# Reading a minibinder interface on a HicB-like antitoxin

A tryptophan on a helix is the most distinctive residue of this site on the target, a HicB-like antitoxin domain-containing protein. The site also takes in neighboring strands, which present a phenylalanine, and loops that carry several acidic side chains.

Target sequence: MKNYFALVDKDPDSAFGIRFPDIPGCFSAADEAEDIVPNAVEALQLWAEDMPVPEPSSHEAILALPDIRSALAEGGYLVSVPLIDNDSAVVRANVTFERGVLRAIDAVARERGITRSAFLSSAARKEIEAKH

The starting design is a 74-residue minibinder: YRFLPPLRGVDLSELTDKNLKYVVLYVVMYHAHIPDKGILQRIIDDTAREVRRRDVDNAYDLMDVFLEVLRRYQ

The predicted pose of the binder on its target:
Amino acid sequence: MKNYFALVDKDPDSAFGIRFPDIPGCFSAADEAEDIVPNAVEALQLWAEDMPVPEPSSHEAILALPDIRSALAEGGYLVSVPLIDNDSAVVRANVTFERGVLRAIDAVARERGITRSAFLSSAARKEIEAKH
Amino acid sequence: YRFLPPLRGVDLSELTDKNLKYVVLYVVMYHAHIPDKGILQRIIDDTAREVRRRDVDNAYDLMDVFLEVLRRYQ
Repeated sequence: MKNYFALVDKDPDSAFGIRFPDIPGCFSAADEAEDIVPNAVEALQLWAEDMPVPEPSSHEAILALPDIRSALAEGGYLVSVPLIDNDSAVVRANVTFERGVLRAIDAVARERGITRSAFLSSAARKEIEAKH
Repeated sequence: YRFLPPLRGVDLSELTDKNLKYVVLYVVMYHAHIPDKGILQRIIDDTAREVRRRDVDNAYDLMDVFLEVLRRYQ
């Protein structure tokens, strides 16, 4: 898993603009602040499906960029956006749960019409993407 | 336009159609407030289609195409 910085900014009457200094063609936008990170994750993930992804720059390297320094001076800010690897190879893993938790997992998975594995994979991805 | 300098080095002809639509979204969201999501999506789709039809590869020509499309919805 790698983390890419995204620059978030706006004009006074615009939505939020989202761009990736390390990935010049990757953009997004958000109407509300709570949509910024989800929308950035989605755009980055879509880019990674079909386009080359360069190595992420360090925070220090990003801060040294003249256009980033200008944007920060004007009220922009950086967020760290996770990219989970696009390795779709399936592997087996053994895990242990408290009995009551596992019953709850299976009940929710059944309600949604998905497998235990699909529920767990989805929940873990959401947690990882929220905690970057 | 503040959104244009970040796009200056981007060759739109090298983007996938989906990535192009994200560039258009970025431009639209800086320029206009379009609360109807259906209309917003149609403007994005129409702009991206016209960008490809005209073989547009840069942000300044993209802006011209977008403004032409936007007028059709006003």

All structures and binding effects here are computed predictions, and experiments might show something different.

The binder meets the target mainly through its opening loop and first helix. Each design below mutates the baseline, meaning the best design so far, and is compared with it.

## Y26R and K37N

Does the variant with Y26R and K37N bind more tightly than the starting design? No, it is predicted to bind far less tightly. In the binder's first helix, Tyr26 lies against target Gly17, Ile18 and Phe27, whereas arginine touches Gly25 and hydrogen-bonds to the Phe27 backbone. In the second helix, Asn37 gives up the salt bridge that Lys37 makes with target Asp31. The binder also shifts, and its Arg2 loses its polar contacts. Either mutation could be responsible, and neither is kept.

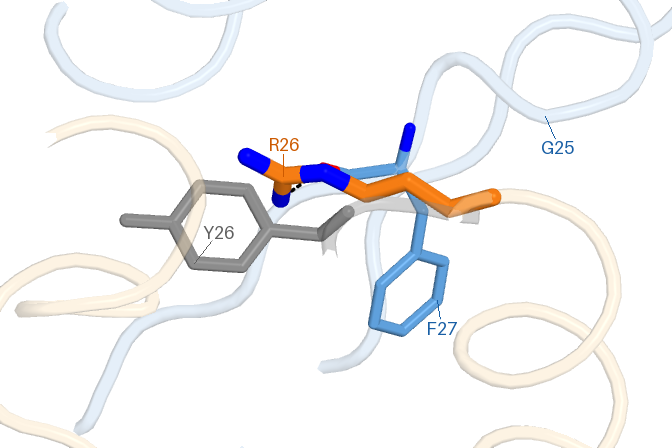
Y26R is shown with the old binder laid onto the new pose, the old side chain gray, the new one orange, and target Gly25 and Phe27 blue. The close-ups each come from a single predicted structure, whose polar contacts are dashed; the text goes by what most predictions agree on, which may be fewer bonds.

## Y30A

Does the binder bind better with Y30A? Yes, predicted binding improves. Tyr30, in the first helix, hydrogen-bonds to target Asp9 and rests against Asp9, Lys10, Asp11 and Gly17. Alanine only grazes target Ser14, and binder Arg2 loses a hydrogen bond too. Lost contacts do not explain a gain, though the rigid ring may be an awkward fit in this acidic corner. This design becomes the baseline.

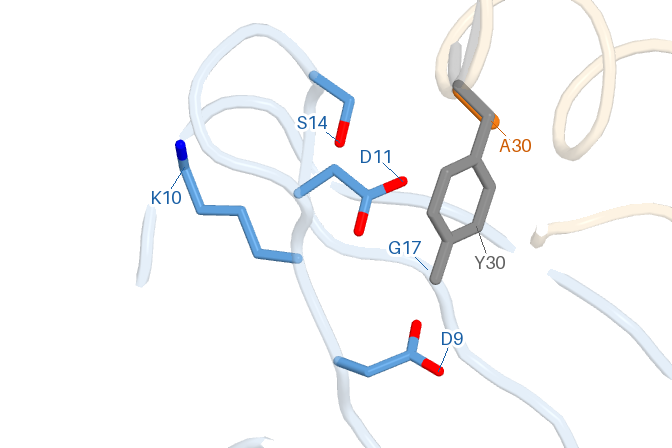
Y30A is shown with target Asp9, Lys10, Asp11, Ser14 and Gly17.

## K18G

Would K18G leave the binder binding any differently? Yes, it is expected to bind more strongly. Lys18, in the first helix, leans on target Leu46, which glycine hardly reaches. One possible reading is that a long side chain here gets in the way more than it helps. Gly18 joins Ala30 in the baseline.

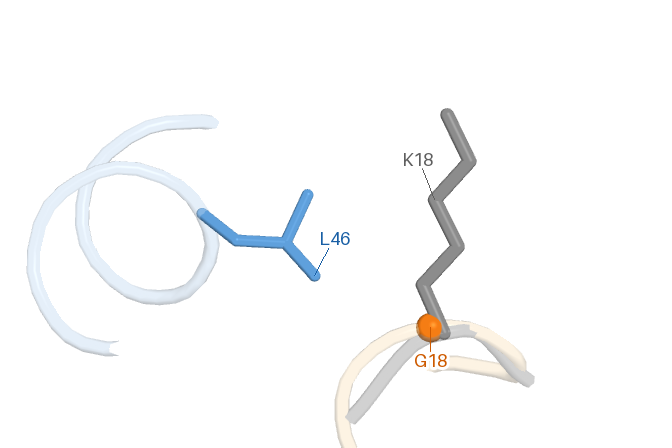
K18G is shown beside target Leu46.

## N19V

What does N19V do to binding? It severely impairs predicted binding. Both asparagine and valine at this first-helix position sit against target Trp47, so the contacts leave the drop unexplained. Valine lacks a polar group and branches close to the backbone, which may suit this part of the helix poorly. Asn19 stays.

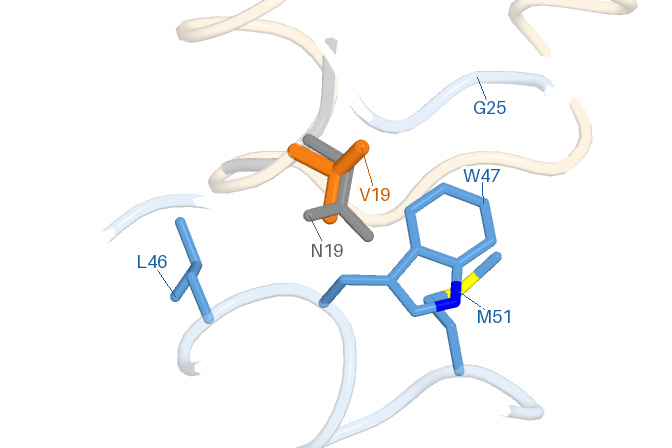
N19V is shown with target Gly25, Leu46, Trp47 and Met51.

## M29R

Does the M29R variant bind more tightly than the baseline? No, its modelled binding is far weaker. Met29, in the first helix, nestles against target Ala15, Ala29, Ala30 and Asp31, and its backbone hydrogen-bonds to that of Ala15. Arginine keeps that bond and forms a salt bridge with Asp31, but loses touch with target Ala30. This alanine-rich patch seems to reward a close nonpolar fit over a charge pair, and Met29 is retained.

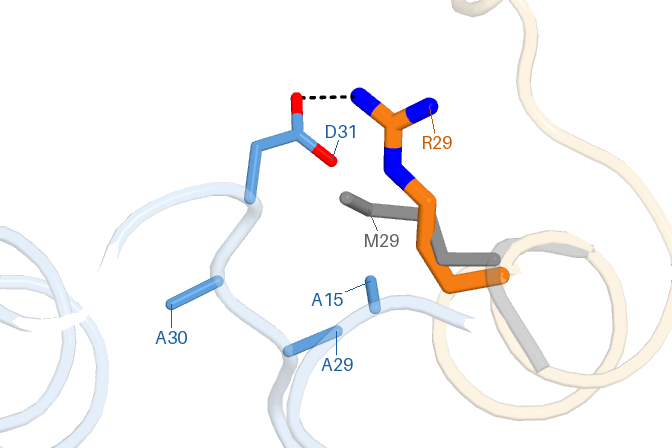
M29R is shown with target Ala15, Ala29, Ala30 and Asp31.

## M29I

Does the binder bind better with M29I? No, the prediction is much worse. Isoleucine still meets target Ala15 and Ala29, but loses Ala30, Asp31 and the backbone hydrogen bond. A new contact between binder Arg2 and target Asp11 does not compensate. Being nonpolar is apparently not enough, and methionine's flexible, unbranched shape probably matters too. The baseline is unchanged.

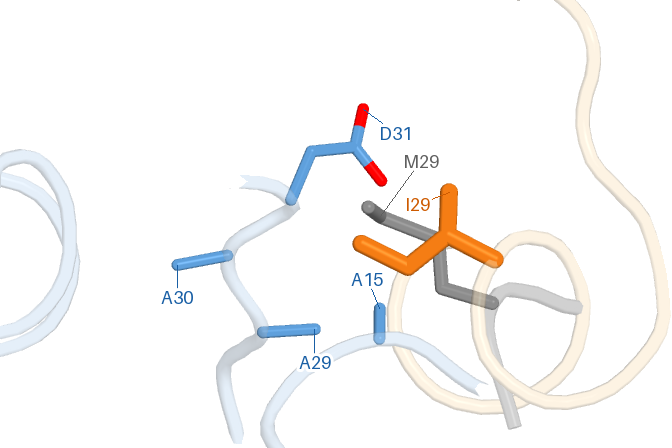
M29I is shown against target Ala15, Ala29, Ala30 and Asp31.

## Y22G

Would Y22G change how the binder holds the target? Yes, it is predicted to bind far more weakly. From the first helix, Tyr22 spans target Phe27 and Ser28 on a strand and Ala43 and Leu46 on a helix, and it hydrogen-bonds to Glu42. Glycine only brushes Phe27 and Ser28, and the binder settles differently. Removing the ring likely leaves a gap between these surfaces, so Tyr22 stays.

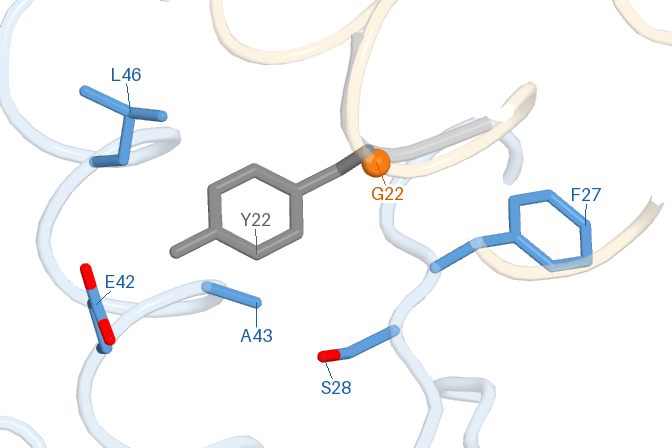
Y22G is shown with target Phe27, Ser28, Glu42, Ala43 and Leu46.

## N19I

How does N19I affect binding? It impairs computed binding. Isoleucine keeps asparagine's contact with target Trp47 and reaches Leu46 and Met51 as well. Elsewhere, binder Thr16 loses target Met51, while binder Pro6 gains target Phe27. As with valine, a branched nonpolar side chain seems a poor match here, although the penalty is smaller. The mutation is dropped.

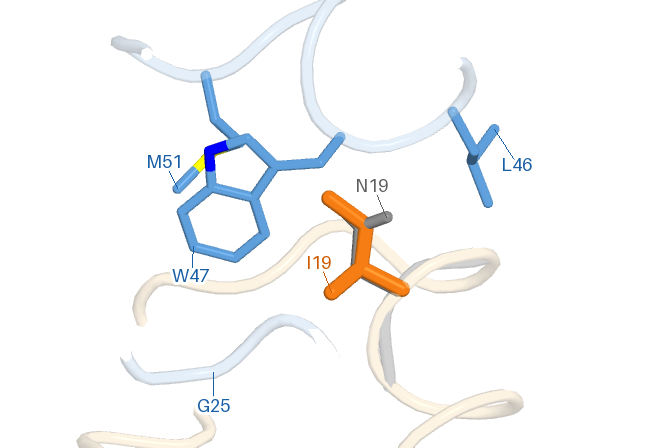
N19I is shown near target Leu46, Trp47 and Met51, with the old binder laid onto the new pose.

## G18L

Does the G18L variant bind more tightly than the baseline? No, it is expected to bind less tightly. Leucine restores the contact with target Leu46 that glycine scarcely makes. Since both lysine and leucine trail glycine, bulk looks a likelier problem than charge. Gly18 remains.

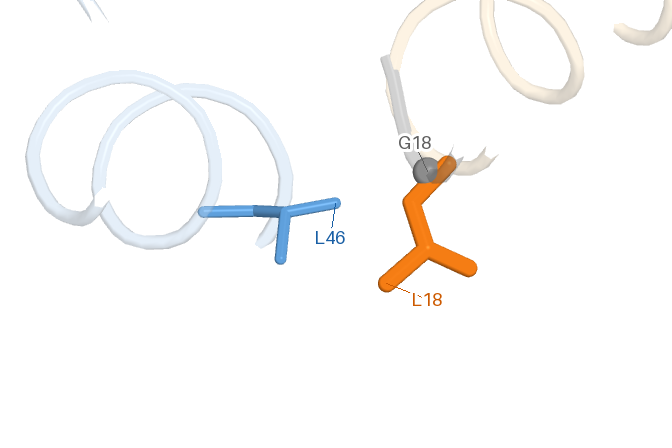
G18L is shown beside target Leu46.

## P6M and L15T

Does the binder bind better with P6M and L15T? No, predicted binding is far worse. In the baseline's opening loop, Pro6 rests on target Arg19 and Leu15 on target Trp47. The variant cannot be placed reliably on the target, so its contacts are unknown. Losing proline's stiffness, leucine's nonpolar surface or both could be the cause. Neither mutation is carried forward.

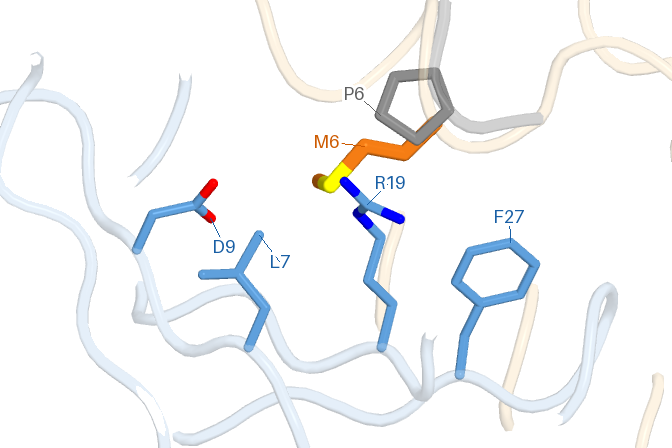
P6M is shown with target Leu7, Asp9, Arg19 and Phe27.

## P6E

Would P6E make any difference to binding? Yes, modelled binding is much weaker. Glutamate keeps proline's contact with target Arg19 and adds Phe27, but forms no salt bridge with the arginine. Meanwhile, binder Arg2 loses its salt bridge to target Glu74, and binder Tyr22 loses target Phe27. Proline may serve mainly to hold the loop in shape, and it stays.

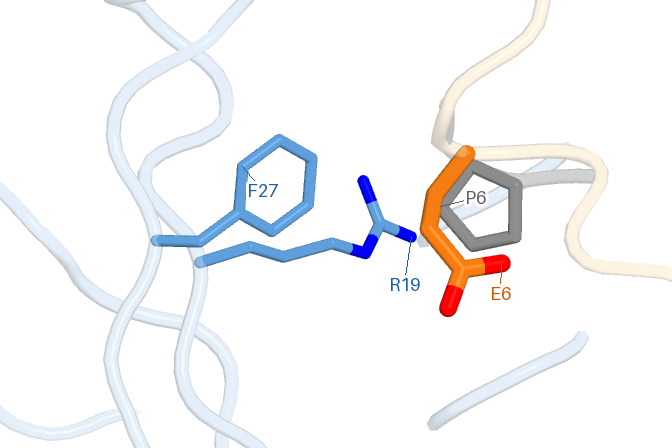
P6E is shown with target Arg19 and Phe27.

## A30R and D55G

What do A30R and D55G do to binding? Together they enhance predicted binding. Where binder Ala30 only grazes target Ser14, arginine forms salt bridges with Asp9 and Asp11 and lies against Gly17. Binder position 55, in a loop, makes no lasting target contact before or after. Target Phe27 also trades its contact with binder Tyr22 for one with Pro6.

A flexible, positive side chain plausibly suits this acidic corner better than alanine or the original tyrosine, but a contribution from D55G cannot be excluded. Both mutations enter the baseline.

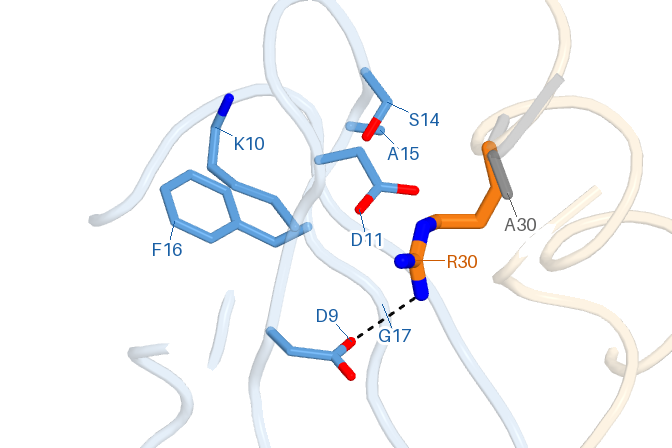
A30R is shown with nearby target residues, including Asp9, Asp11, Ser14 and Gly17.

## Y22F

Does the Y22F variant bind more tightly than the baseline? No, it is predicted to bind about as tightly. Phenylalanine loses the hydrogen bond to target Glu42 but still fits against Ser28, Glu42, Ala43 and Leu46. Set beside Y22G, this suggests that the ring does the work and the hydroxyl adds little. The baseline keeps Tyr22.

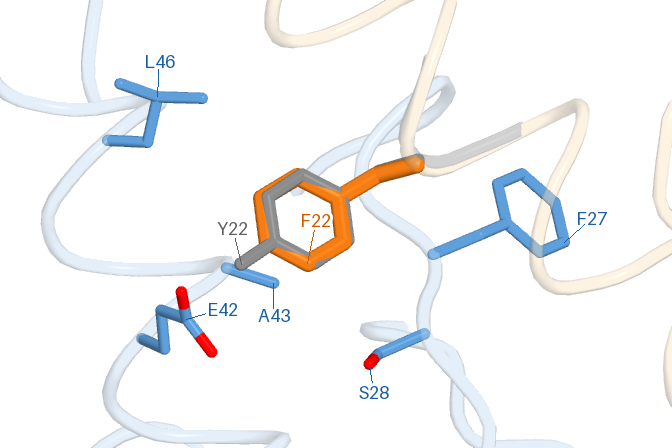
Y22F is shown with target Phe27, Ser28, Glu42, Ala43 and Leu46.

## R30N

Does the binder bind better with R30N? No, computed binding is far worse. Arg30 pairs with target Asp9 and Asp11, whereas the variant has no dependable placement from which to read contacts. Shorter and uncharged, asparagine presumably cannot replace those salt bridges. Arg30 stays, though this comparison does not tell us whether D55G helps.

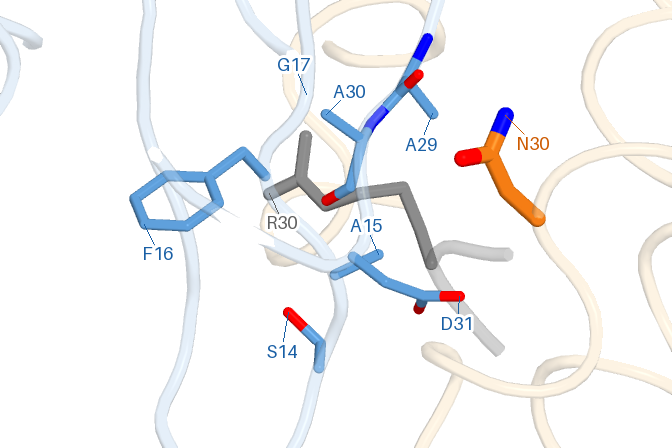
R30N is shown near target Ser14, Ala15, Phe16 and Gly17, with the variant laid onto the earlier design's pose.

## E14P and N19S

Would E14P and N19S leave the binder binding any differently? No, predicted binding is essentially the same. In the opening loop, proline skims target Met51 just as Glu14 does, and Ser19 keeps asparagine's contact with target Trp47. Binder Pro6 and Val10 lose target Phe27 and Gly25, respectively. A small, neutral polar residue seems acceptable at position 19, unless the two mutations offset each other. Neither is adopted.

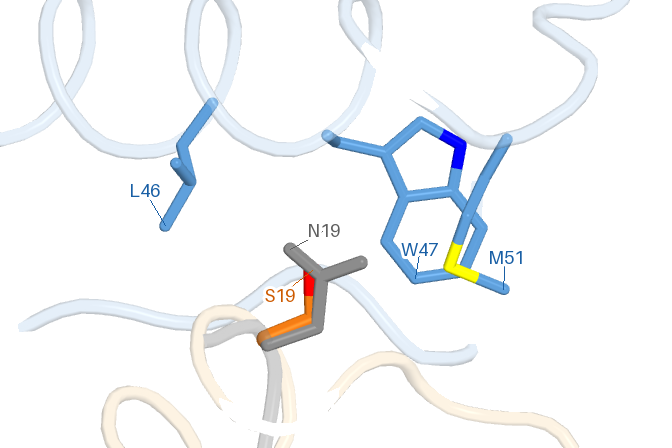
N19S is shown with target Leu46, Trp47 and Met51.

## L15P and Y22F

What effect do L15P and Y22F have together? They greatly impair predicted binding. In the baseline, Leu15 lies on target Trp47 and Tyr22 reaches from target Ser28 to Leu46, but the variant's position on the target is uncertain. Because Y22F alone changes little, suspicion falls on L15P, which may remove the Trp47 contact or distort the loop. The baseline stands.

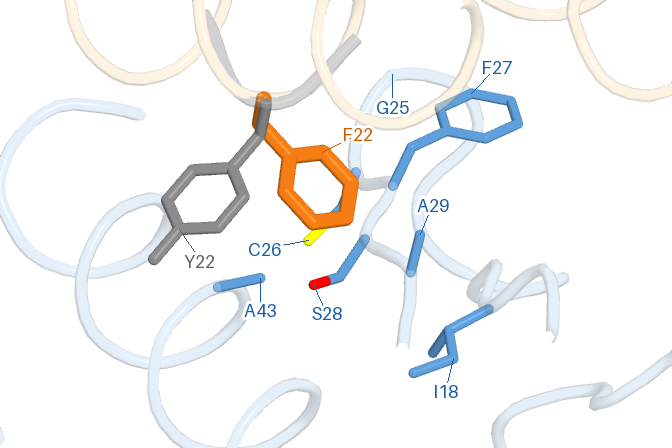
Y22F is shown near target Phe27, Ser28 and Ala43, with the variant laid onto the earlier design's pose.

## N19D

Does the N19D variant bind more tightly than the baseline? No, it is expected to bind far less tightly. Aspartate touches target Trp47 as asparagine does, but brings a negative charge close to target Asp50. Binder Pro6 also loses target Phe27. With the shape of the side chain nearly unchanged, repulsion is the likely cause, and Asn19 is retained.

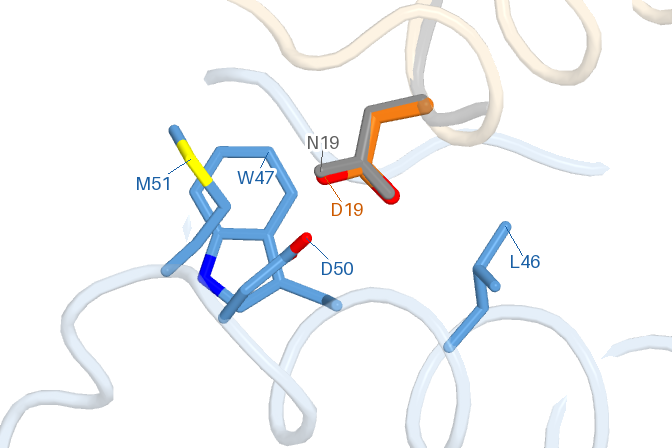
N19D is shown with target Leu46, Trp47, Asp50 and Met51.

## L7Y and L15A

Does the binder bind better with L7Y and L15A? No, modelled binding is much worse. In the opening loop, Tyr7 meets target Phe27 as leucine does, but Ala15 no longer reaches target Trp47. Binder Tyr22 and Val23 gain contact with Phe27, as does Tyr26 with target Ile18, while Tyr22 loses its hydrogen bond to target Glu42. Losing Leu15 would fit the other results at that position, though Tyr7 may share the blame. Neither mutation is kept.

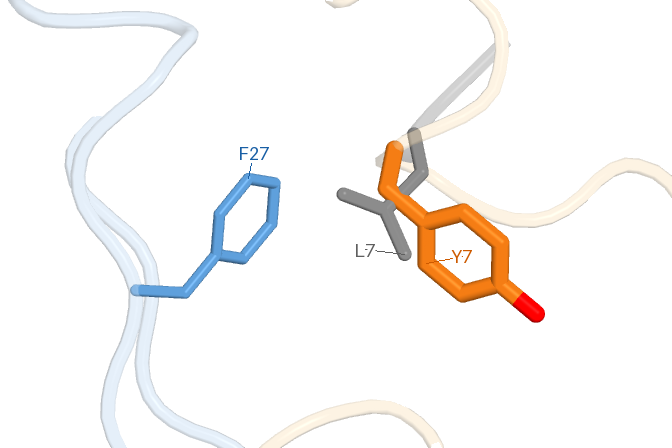
L7Y is shown beside target Phe27.

## The resulting design

The best design overall carries K18G, Y30R and D55G relative to the start, and it is predicted to bind far better, with a confidently modelled interface.

Its sequence is: YRFLPPLRGVDLSELTDGNLKYVVLYVVMRHAHIPDKGILQRIIDDTAREVRRRGVDNAYDLMDVFLEVLRRYQ

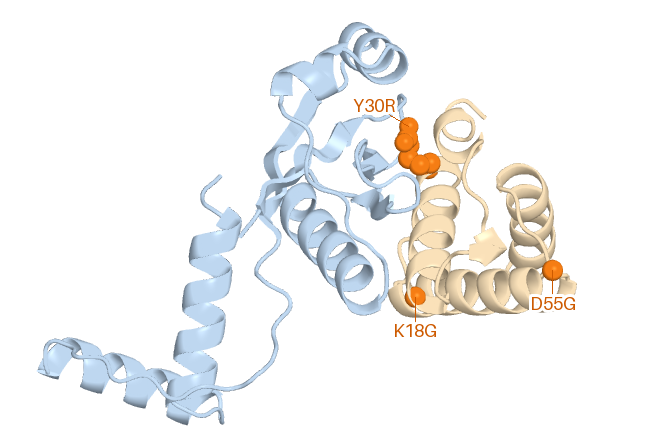
The whole complex is shown with the target pale blue, the binder pale orange, and the side chains that differ from the start as orange spheres.

## What this target wants from a binder

Along the binder's first helix, the predictions favor an aromatic ring at position 22, either tyrosine or phenylalanine, between target Ser28 and Leu46. They favor methionine at 29 against the target's alanine patch, where arginine and isoleucine both fare badly. They also favor arginine at 30 facing target Asp9 and Asp11, although its gain over alanine is seen only together with D55G. Position 18 does best as glycine, and position 19 as a small, neutral polar residue beside target Trp47.

The favored designs also retain binder Tyr26 across the target's strands and, in the opening loop, Pro6 by target Arg19, Leu7 on Phe27 and Leu15 on Trp47. Of these, only Pro6 is mutated alone, so the case for the others is less direct.

The predictions argue against bulk at binder position 18, valine or isoleucine at 19, a negative charge near target Asp50, glutamate at 6, asparagine at 30, and removing the ring at 22. An added contact or salt bridge does not by itself improve predicted binding, as the side chain also seems to need a shape and charge that suit its patch of the target.